# Design review: a minibinder for an Smr domain-containing protein

The target is an Smr domain-containing protein from an uncultured Gammaproteobacteria bacterium.

Target sequence: MRYTKSGISGKMMNKMKRGHIDNVSELDLHGYTIKQTCEALSEFIYREQFEQFVRIIHGKGYRSDNKMSVLKTQVVNFLQQHPQVLAFHSCPPKDGGTGAIFALLKQ

Starting binder: MTKEELIEIVKNGTVEEVKKALEEYGKENPDAQTAVTMMSYFISANGSDLEYARKMAVEALENQ

In silico complex, binder last:
Amino acid sequence: MRYTKSGISGKMMNKMKRGHIDNVSELDLHGYTIKQTCEALSEFIYREQFEQFVRIIHGKGYRSDNKMSVLKTQVVNFLQQHPQVLAFHSCPPKDGGTGAIFALLKQ
Amino acid sequence: MTKEELIEIVKNGTVEEVKKALEEYGKENPDAQTAVTMMSYFISANGSDLEYARKMAVEALENQ
């Protein structure tokens, strides 16, 4: 899973893809409702606004449950539309794989 | 209302004026409902820093 606004370099996308990002703040959204997720994401991005990258954990959805698909979909939709989010990519396996996302924030 | 009128209210209105304006704009502009919802979250979740919340809401609307 990947998303980028115009002007973001392929090298930056590769950093997220490969997990070449040190000391990143993370938000774990396991078990959150849609409302809780949107509120937590808004607060988290505000709190971490001076960081270049953040990591968001939403879970892998081992079962094809609509509830699991809804959480990931809501996170992706929120990140795509947030003015401070310039890009995101699914984490590599060592950083949570398809159950987590690295996001690049506007400085 | 127009997009420009909404932006003015978001910049200068009270929280209640902004919420009412967002609801009305969303009803008049169904394609903007996702953006209106996100702007509402900025106002509600980042209310301790209203300057930031207004800036995010305006930027979200302008990226429509």

All structures and binding changes here are computed predictions, not measurements.

## Step 1: Y52→F

Once Y52→F is made, the predicted interaction with the target is severely undermined. In the baseline, the best design so far, Y52 on binder helix 4 packs against target Y46 and Q84 and hydrogen-bonds to Q84. Phenylalanine lacks only the hydroxyl, yet the variant has no reliable pose, suggesting that this group helps position the binder.

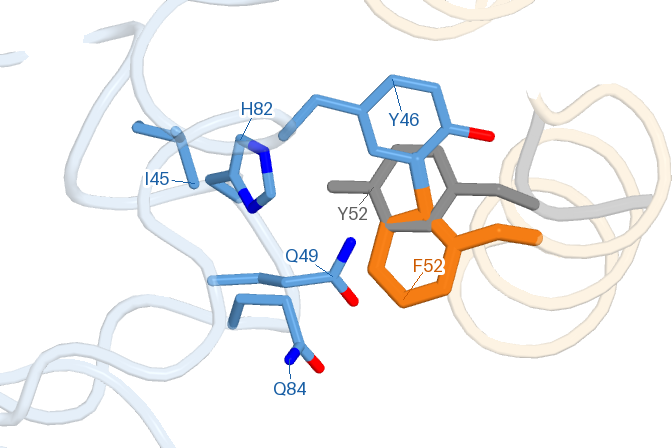
Y52→F near target Y46, H82 and Q84, with the old side chain gray, the new one orange and target residues blue. The close-ups each come from a single predicted structure, whose polar contacts are dashed; the text follows the consensus of the predictions, so the two can differ.

## Step 2: A32→G, F42→L and M56→A

For A32→G, F42→L and M56→A together, the computed result is much weaker binding. Binder A32 has no stable contact, but F42 on helix 3 covers target H82 and P83, and M56 on helix 4 covers P83 and Q84. Shrinking both may uncover this patch, though the variant cannot be placed confidently and the effects cannot be separated.

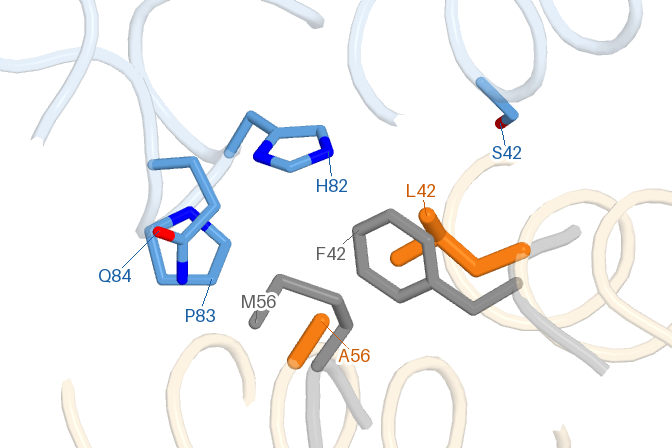
F42→L and M56→A beside target S42, H82, P83 and Q84.

## Step 3: F42→V, A45→R and M56→R

The binder bearing F42→V, A45→R and M56→R is predicted to underperform the baseline badly. The same patch faces a short valine and a charged arginine, while another arginine replaces the small binder A45 next to target E39. Any attraction to that glutamate appears insufficient, but without a dependable pose no single cause emerges.

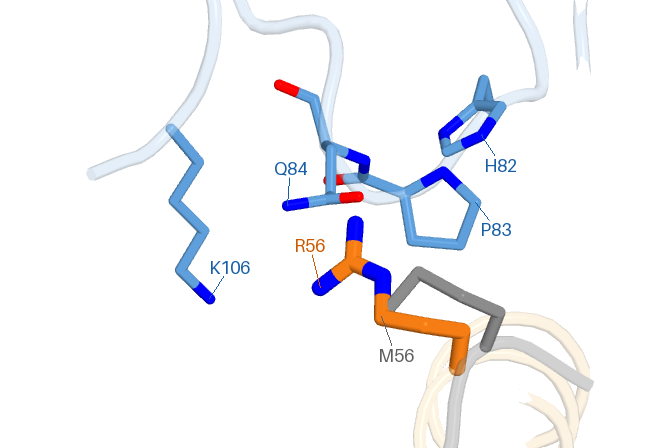
M56→R near target H82, P83, Q84 and K106, with the variant laid onto the earlier design's pose.

## Step 4: N46→K

With N46→K, the binder is expected to bind less strongly. N46, on binder helix 3, hydrogen-bonds to the backbone of target S42, whereas lysine only grazes target E43. The bond from binder loop residue D49 to target Y46 also disappears. A short amide seems to suit this site better than a long, flexible cation.

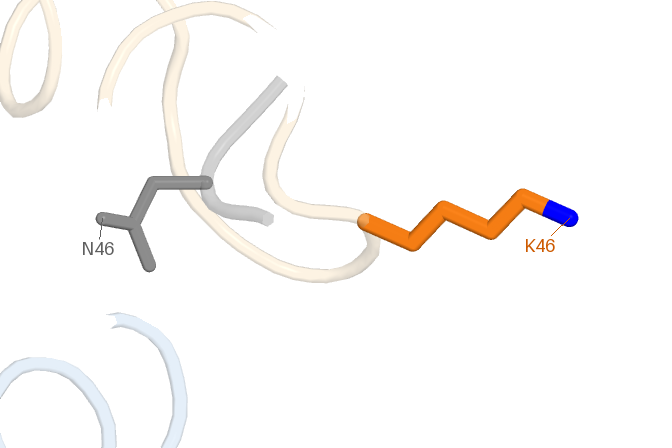
N46→K, with the old binder laid onto the new pose and no target residue close enough to draw.

## Step 5: Y41→T, F42→L and M56→S

The modeled complex suggests that combining Y41→T, F42→L and M56→S loosens binding. On binder helix 3, T41 keeps the tyrosine's packing against target C38 and E39. However, binder L42 only skims target S42 and H82, and S56 hardly reaches P83 and Q84. Binder Y52 loses its bond to Q84. These losses plausibly outweigh new packing between binder T34 and target N77.

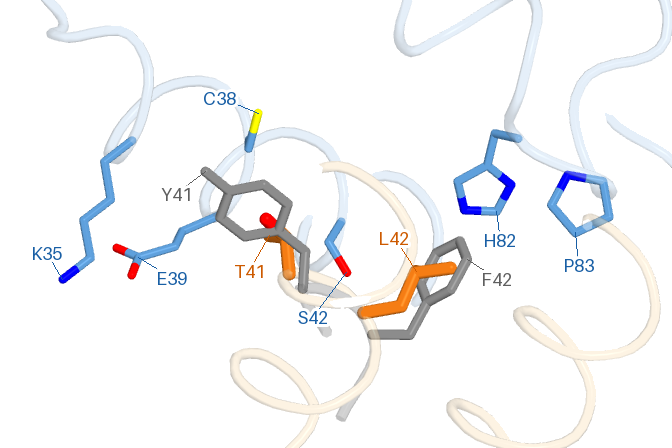
Y41→T and F42→L beside target K35, C38, E39, S42, H82 and P83.

## Step 6: A45→G

In the A45→G variant, predicted recognition of the target is better. The alanine packs against target E39, while glycine only brushes E39, S42 and E43. Its binder neighbors gain hydrogen bonds, S44 to target E39 and N46 to target S42, although Y41 stops packing on E39. Removing the methyl probably lets helix 3 settle closer. This variant becomes the baseline.

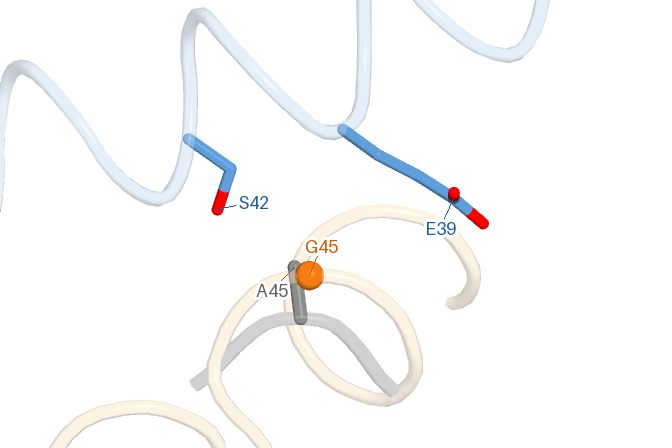
A45→G beside target E39 and S42.

## Step 7: M38→F

Once M38→F is made, the modeled interaction is weakened. M38, on binder helix 3, lies against target F78, Q81 and H82. The ring keeps F78 and Q81 and reaches target C38 and N77, while binder M56 picks up H82. The contacts do not explain the decline; a rigid ring may simply fit less comfortably.

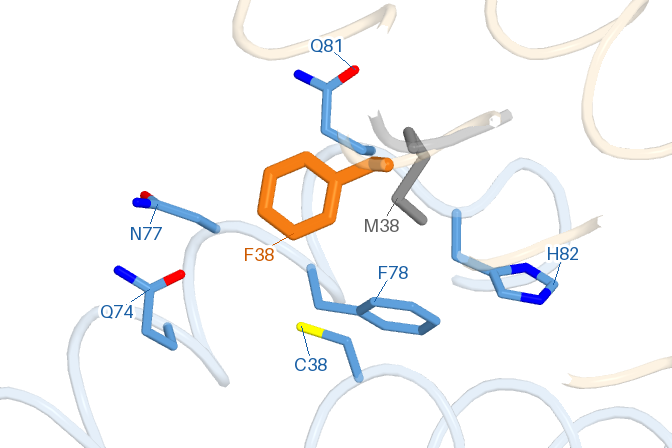
M38→F among target C38, Q74, N77, F78, Q81 and H82.

## Step 8: S44→D

The computed effect of S44→D is weaker binding. S44, on binder helix 3, packs against target E39 and hydrogen-bonds to it. Aspartate keeps the packing but replaces the bond with a close approach of negative charges, the likely source of the penalty.

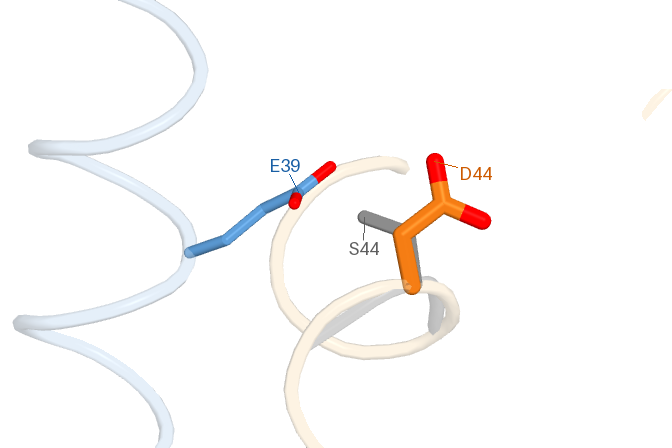
S44→D beside target E39.

## Step 9: F42→L

The binder bearing F42→L alone is predicted to fall far below the baseline. Leucine gives up the ring's packing on target H82 and P83 and hardly meets target S42. Binder Y41 gains contact with target E39 and M56 with H82, but the S44 and N46 hydrogen bonds gained in step 6 vanish. The branched side chain may disturb how helix 3 sits.

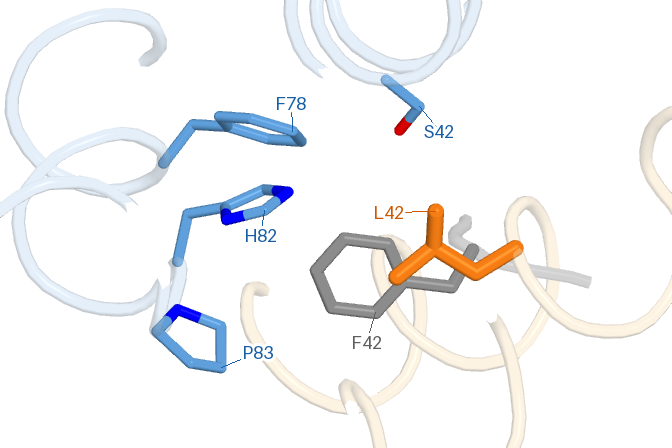
F42→L near target S42, F78, H82 and P83.

## Step 10: M38→F, M39→I and G47→A

Carrying M38→F, M39→I and G47→A, the binder is expected to bind more strongly. Binder F38 makes the same contacts as in step 7, and M56 again reaches target H82, but now binder F42 also packs on target F78 and Q81. Neither position 39 on helix 3 nor loop position 47 has a steady target contact, before or after. Since M38→F alone is unfavorable, its partners may help indirectly by shaping the binder. All three mutations enter the baseline.

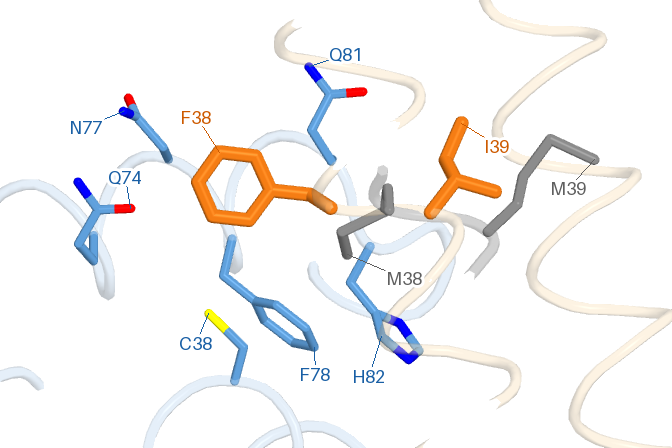
M38→F and M39→I, with target C38, Q74, N77, F78, Q81 and H82.

## Step 11: A60→Q

The model suggests that A60→Q greatly loosens binding. A60, on binder helix 4, lightly touches target Q81 and P83; glutamine packs on both and hydrogen-bonds to Q81. Meanwhile, binder Q64 loses its own bond to Q81, F42 loses contact with Q81, and N46 stops packing on target S42. The longer side chain appears to gain its contacts by displacing others.

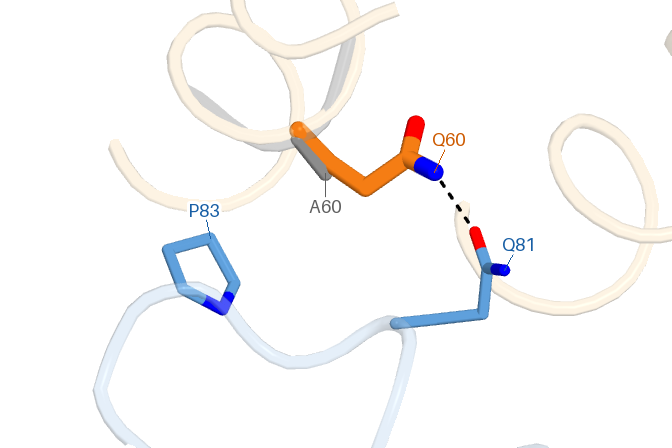
A60→Q beside target Q81 and P83.

## Step 12: I39→A, N46→G and V58→I

In the variant with I39→A, N46→G and V58→I, predicted recognition is far poorer. Binder positions 39 and 58 have no lasting target contact. Glycine at 46 forfeits the hydrogen bond and packing with target S42, merely brushing E43. Binder F38 trades target C38 and N77 for H82, and Y41 leaves target K35. Losing N46 is a plausible cause, given step 4, but is not isolated here.

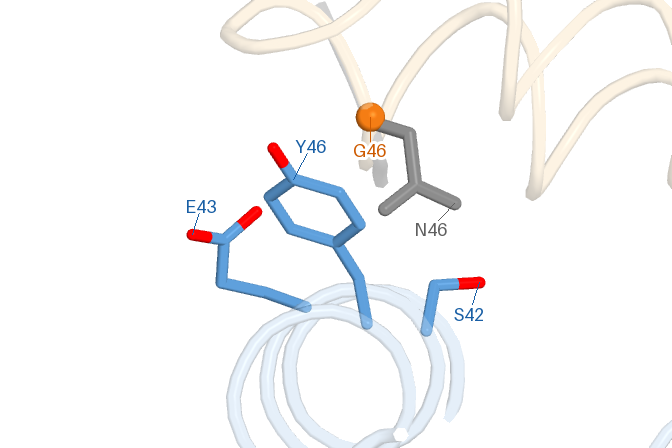
N46→G near target S42, E43 and Y46.

## Step 13: M56→Q

Once M56→Q is made, the predicted interaction is essentially preserved. Glutamine packs on target H82, P83 and Q84 just as methionine does, and binder A60 gains packing on P83. Both side chains are long and unbranched near the backbone, so reach may matter more than hydrophobicity here. The baseline keeps M56.

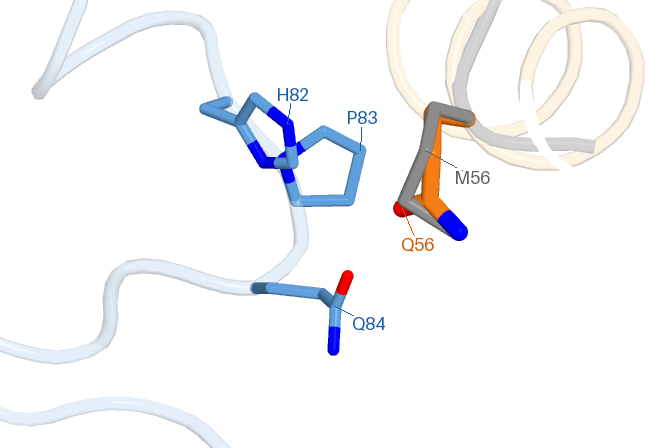
M56→Q beside target H82, P83 and Q84.

## Step 14: Y41→E, F42→Y and G45→A

For Y41→E, F42→Y and G45→A together, computed binding is much weaker, and no trustworthy pose emerges. Binder Y41, which packs on target K35 and C38, becomes an acid near target E39. The ring at 42 gains a hydroxyl where it faces target F78, Q81, H82 and P83, and the methyl removed in step 6 returns. Any of these could contribute.

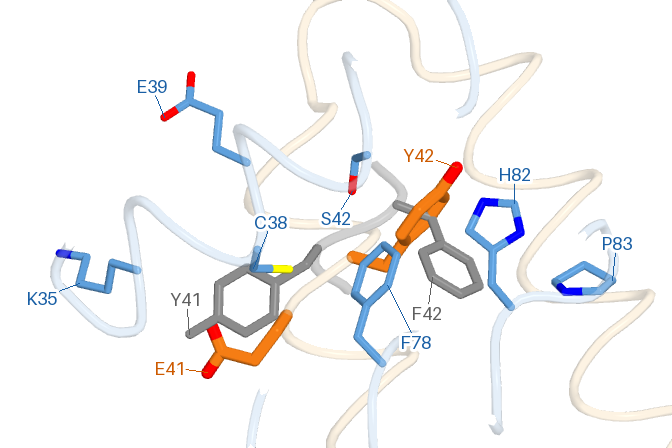
F42→Y and Y41→E near target K35, C38, E39, S42, F78, H82 and P83.

## Step 15: F42→A

The binder bearing F42→A is predicted to outperform the baseline. Alanine abandons the ring's packing on target F78, Q81, H82 and P83 and only grazes target S42. Binder F38 shifts from target C38 and N77 to H82, while binder T34 gains N77 and Q81. A small residue may let helix 3 reseat in a way leucine cannot, although step 9 uses a different baseline. F42→A is carried forward.

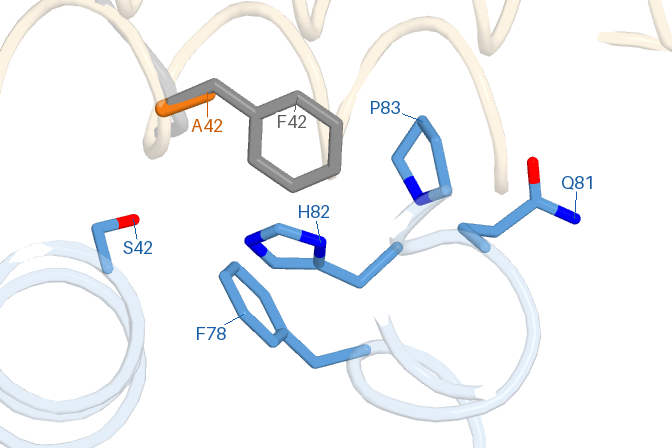
F42→A near target S42, F78, Q81, H82 and P83.

## Step 16: N63→M

With N63→M, the binder is expected to bind with about the same strength. N63, near the end of binder helix 4, has no steady target contact. Methionine packs on target P83, as binder A60 now does too, but this peripheral contact seems to add little. The baseline is unchanged.

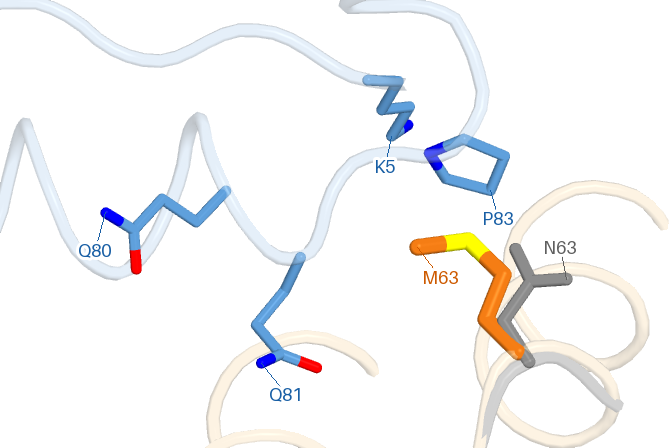
N63→M near target K5, Q80, Q81 and P83.

## Step 17: S44→D

The modeled complex suggests that S44→D, on the current baseline, loosens binding. As in step 8, a hydrogen bond to target E39 gives way to neighboring like charges, and here binder Y41 also loses its packing on E39. The same result in both backgrounds supports repulsion as the cause.

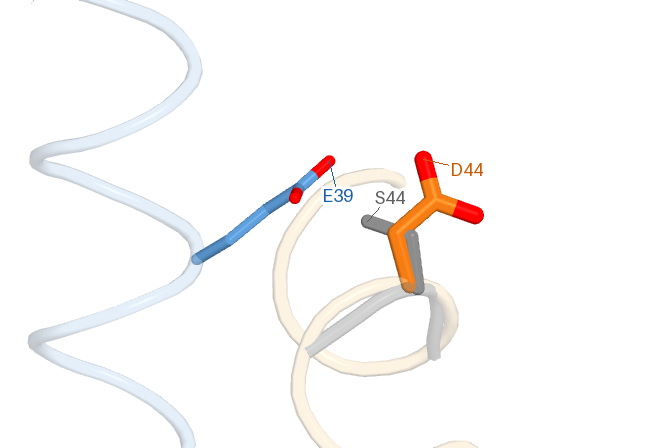
S44→D next to target E39.

## Step 18: M56→S

In the M56→S variant, predicted recognition is far poorer. Where methionine covers target H82, P83 and Q84, serine scarcely reaches H82 and P83. Binder Y52 also loses both its hydrogen bond and its packing with Q84. Since glutamine is tolerated, the problem is probably length rather than polarity.

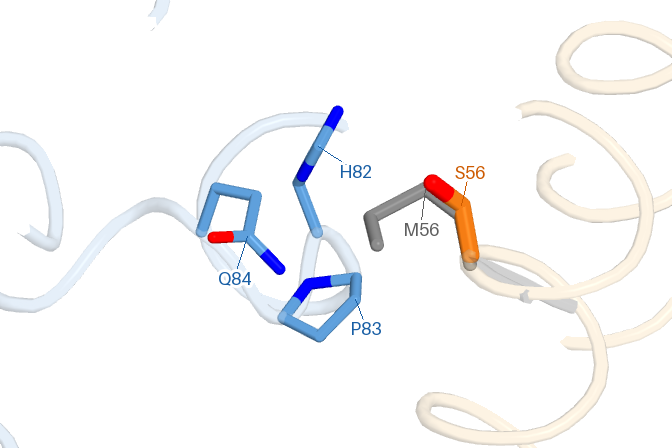
M56→S beside target H82, P83 and Q84.

## Step 19: F38→M, R54→K and N63→M

Once F38→M, R54→K and N63→M are made, the predicted interaction is strengthened. Binder M38 keeps target F78 and Q81, leaves H82 and P83, and reaches I34, C38, Q74 and N77. Binder M63 packs on target Q81 and P83, while position 54 remains without a steady contact.

Binder A42 gains a backbone hydrogen bond to target S42 and packs on F78. Binder Y41 trades target E39 for I34, and T34 releases N77 and Q81. N63→M alone makes little difference, so flexible methionine at 38 is a plausible contributor, though not isolated. All three mutations are kept.

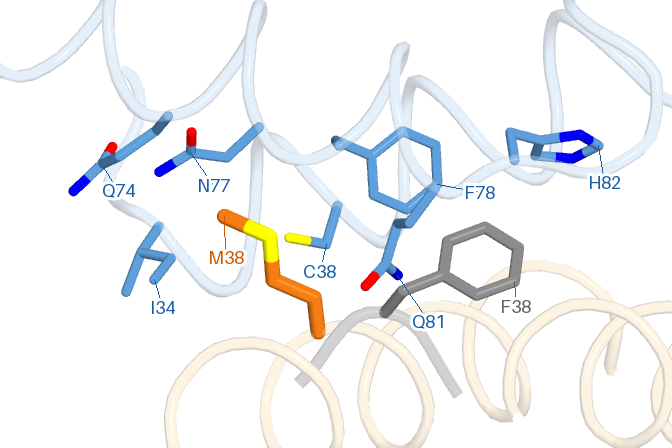
F38→M among target I34, C38, Q74, N77, F78, Q81 and H82.

## The resulting design

The step 19 variant is the best overall, with a confidently modeled interface and far better predicted binding than the start. It carries M39→I, F42→A, A45→G, G47→A, R54→K and N63→M.

Final binder: MTKEELIEIVKNGTVEEVKKALEEYGKENPDAQTAVTMISYAISGNASDLEYAKKMAVEALEMQ

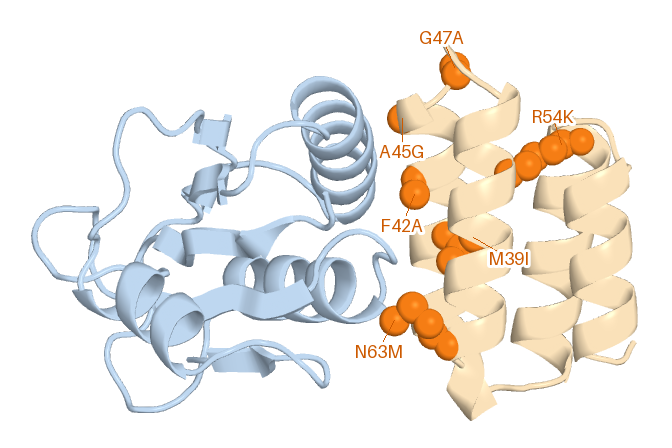
The whole final complex, with the target pale blue, the binder pale orange and side chains that differ from the start as orange spheres.

## What this target wants

On binder helix 3, the predictions favor a flexible hydrophobic residue at 38, reaching between target C38 and F78, with Y41 packed on target I34, K35 and C38. They favor alanine at 42 and glycine at 45, apparently allowing a close approach to target S42 and E39. Small, neutral S44 suits target E39, and the amide of N46 suits the backbone of target S42.

In the loop and helix 4, the modeled interface rests on binder D49 hydrogen-bonding to target Y46, and on Y52 bonding to target Q84. Position 56 needs a long side chain, methionine or glutamine, across target H82, P83 and Q84. Alanine suits position 60, with binder E59 and M63 also lying against P83.

The predictions disfavor removing the Y52 hydroxyl, placing aspartate at 44, leucine at 42, lysine at 46 or glutamine at 60, and shortening 56. Extra contacts alone are a poor guide, because a larger side chain can cost its neighbors theirs.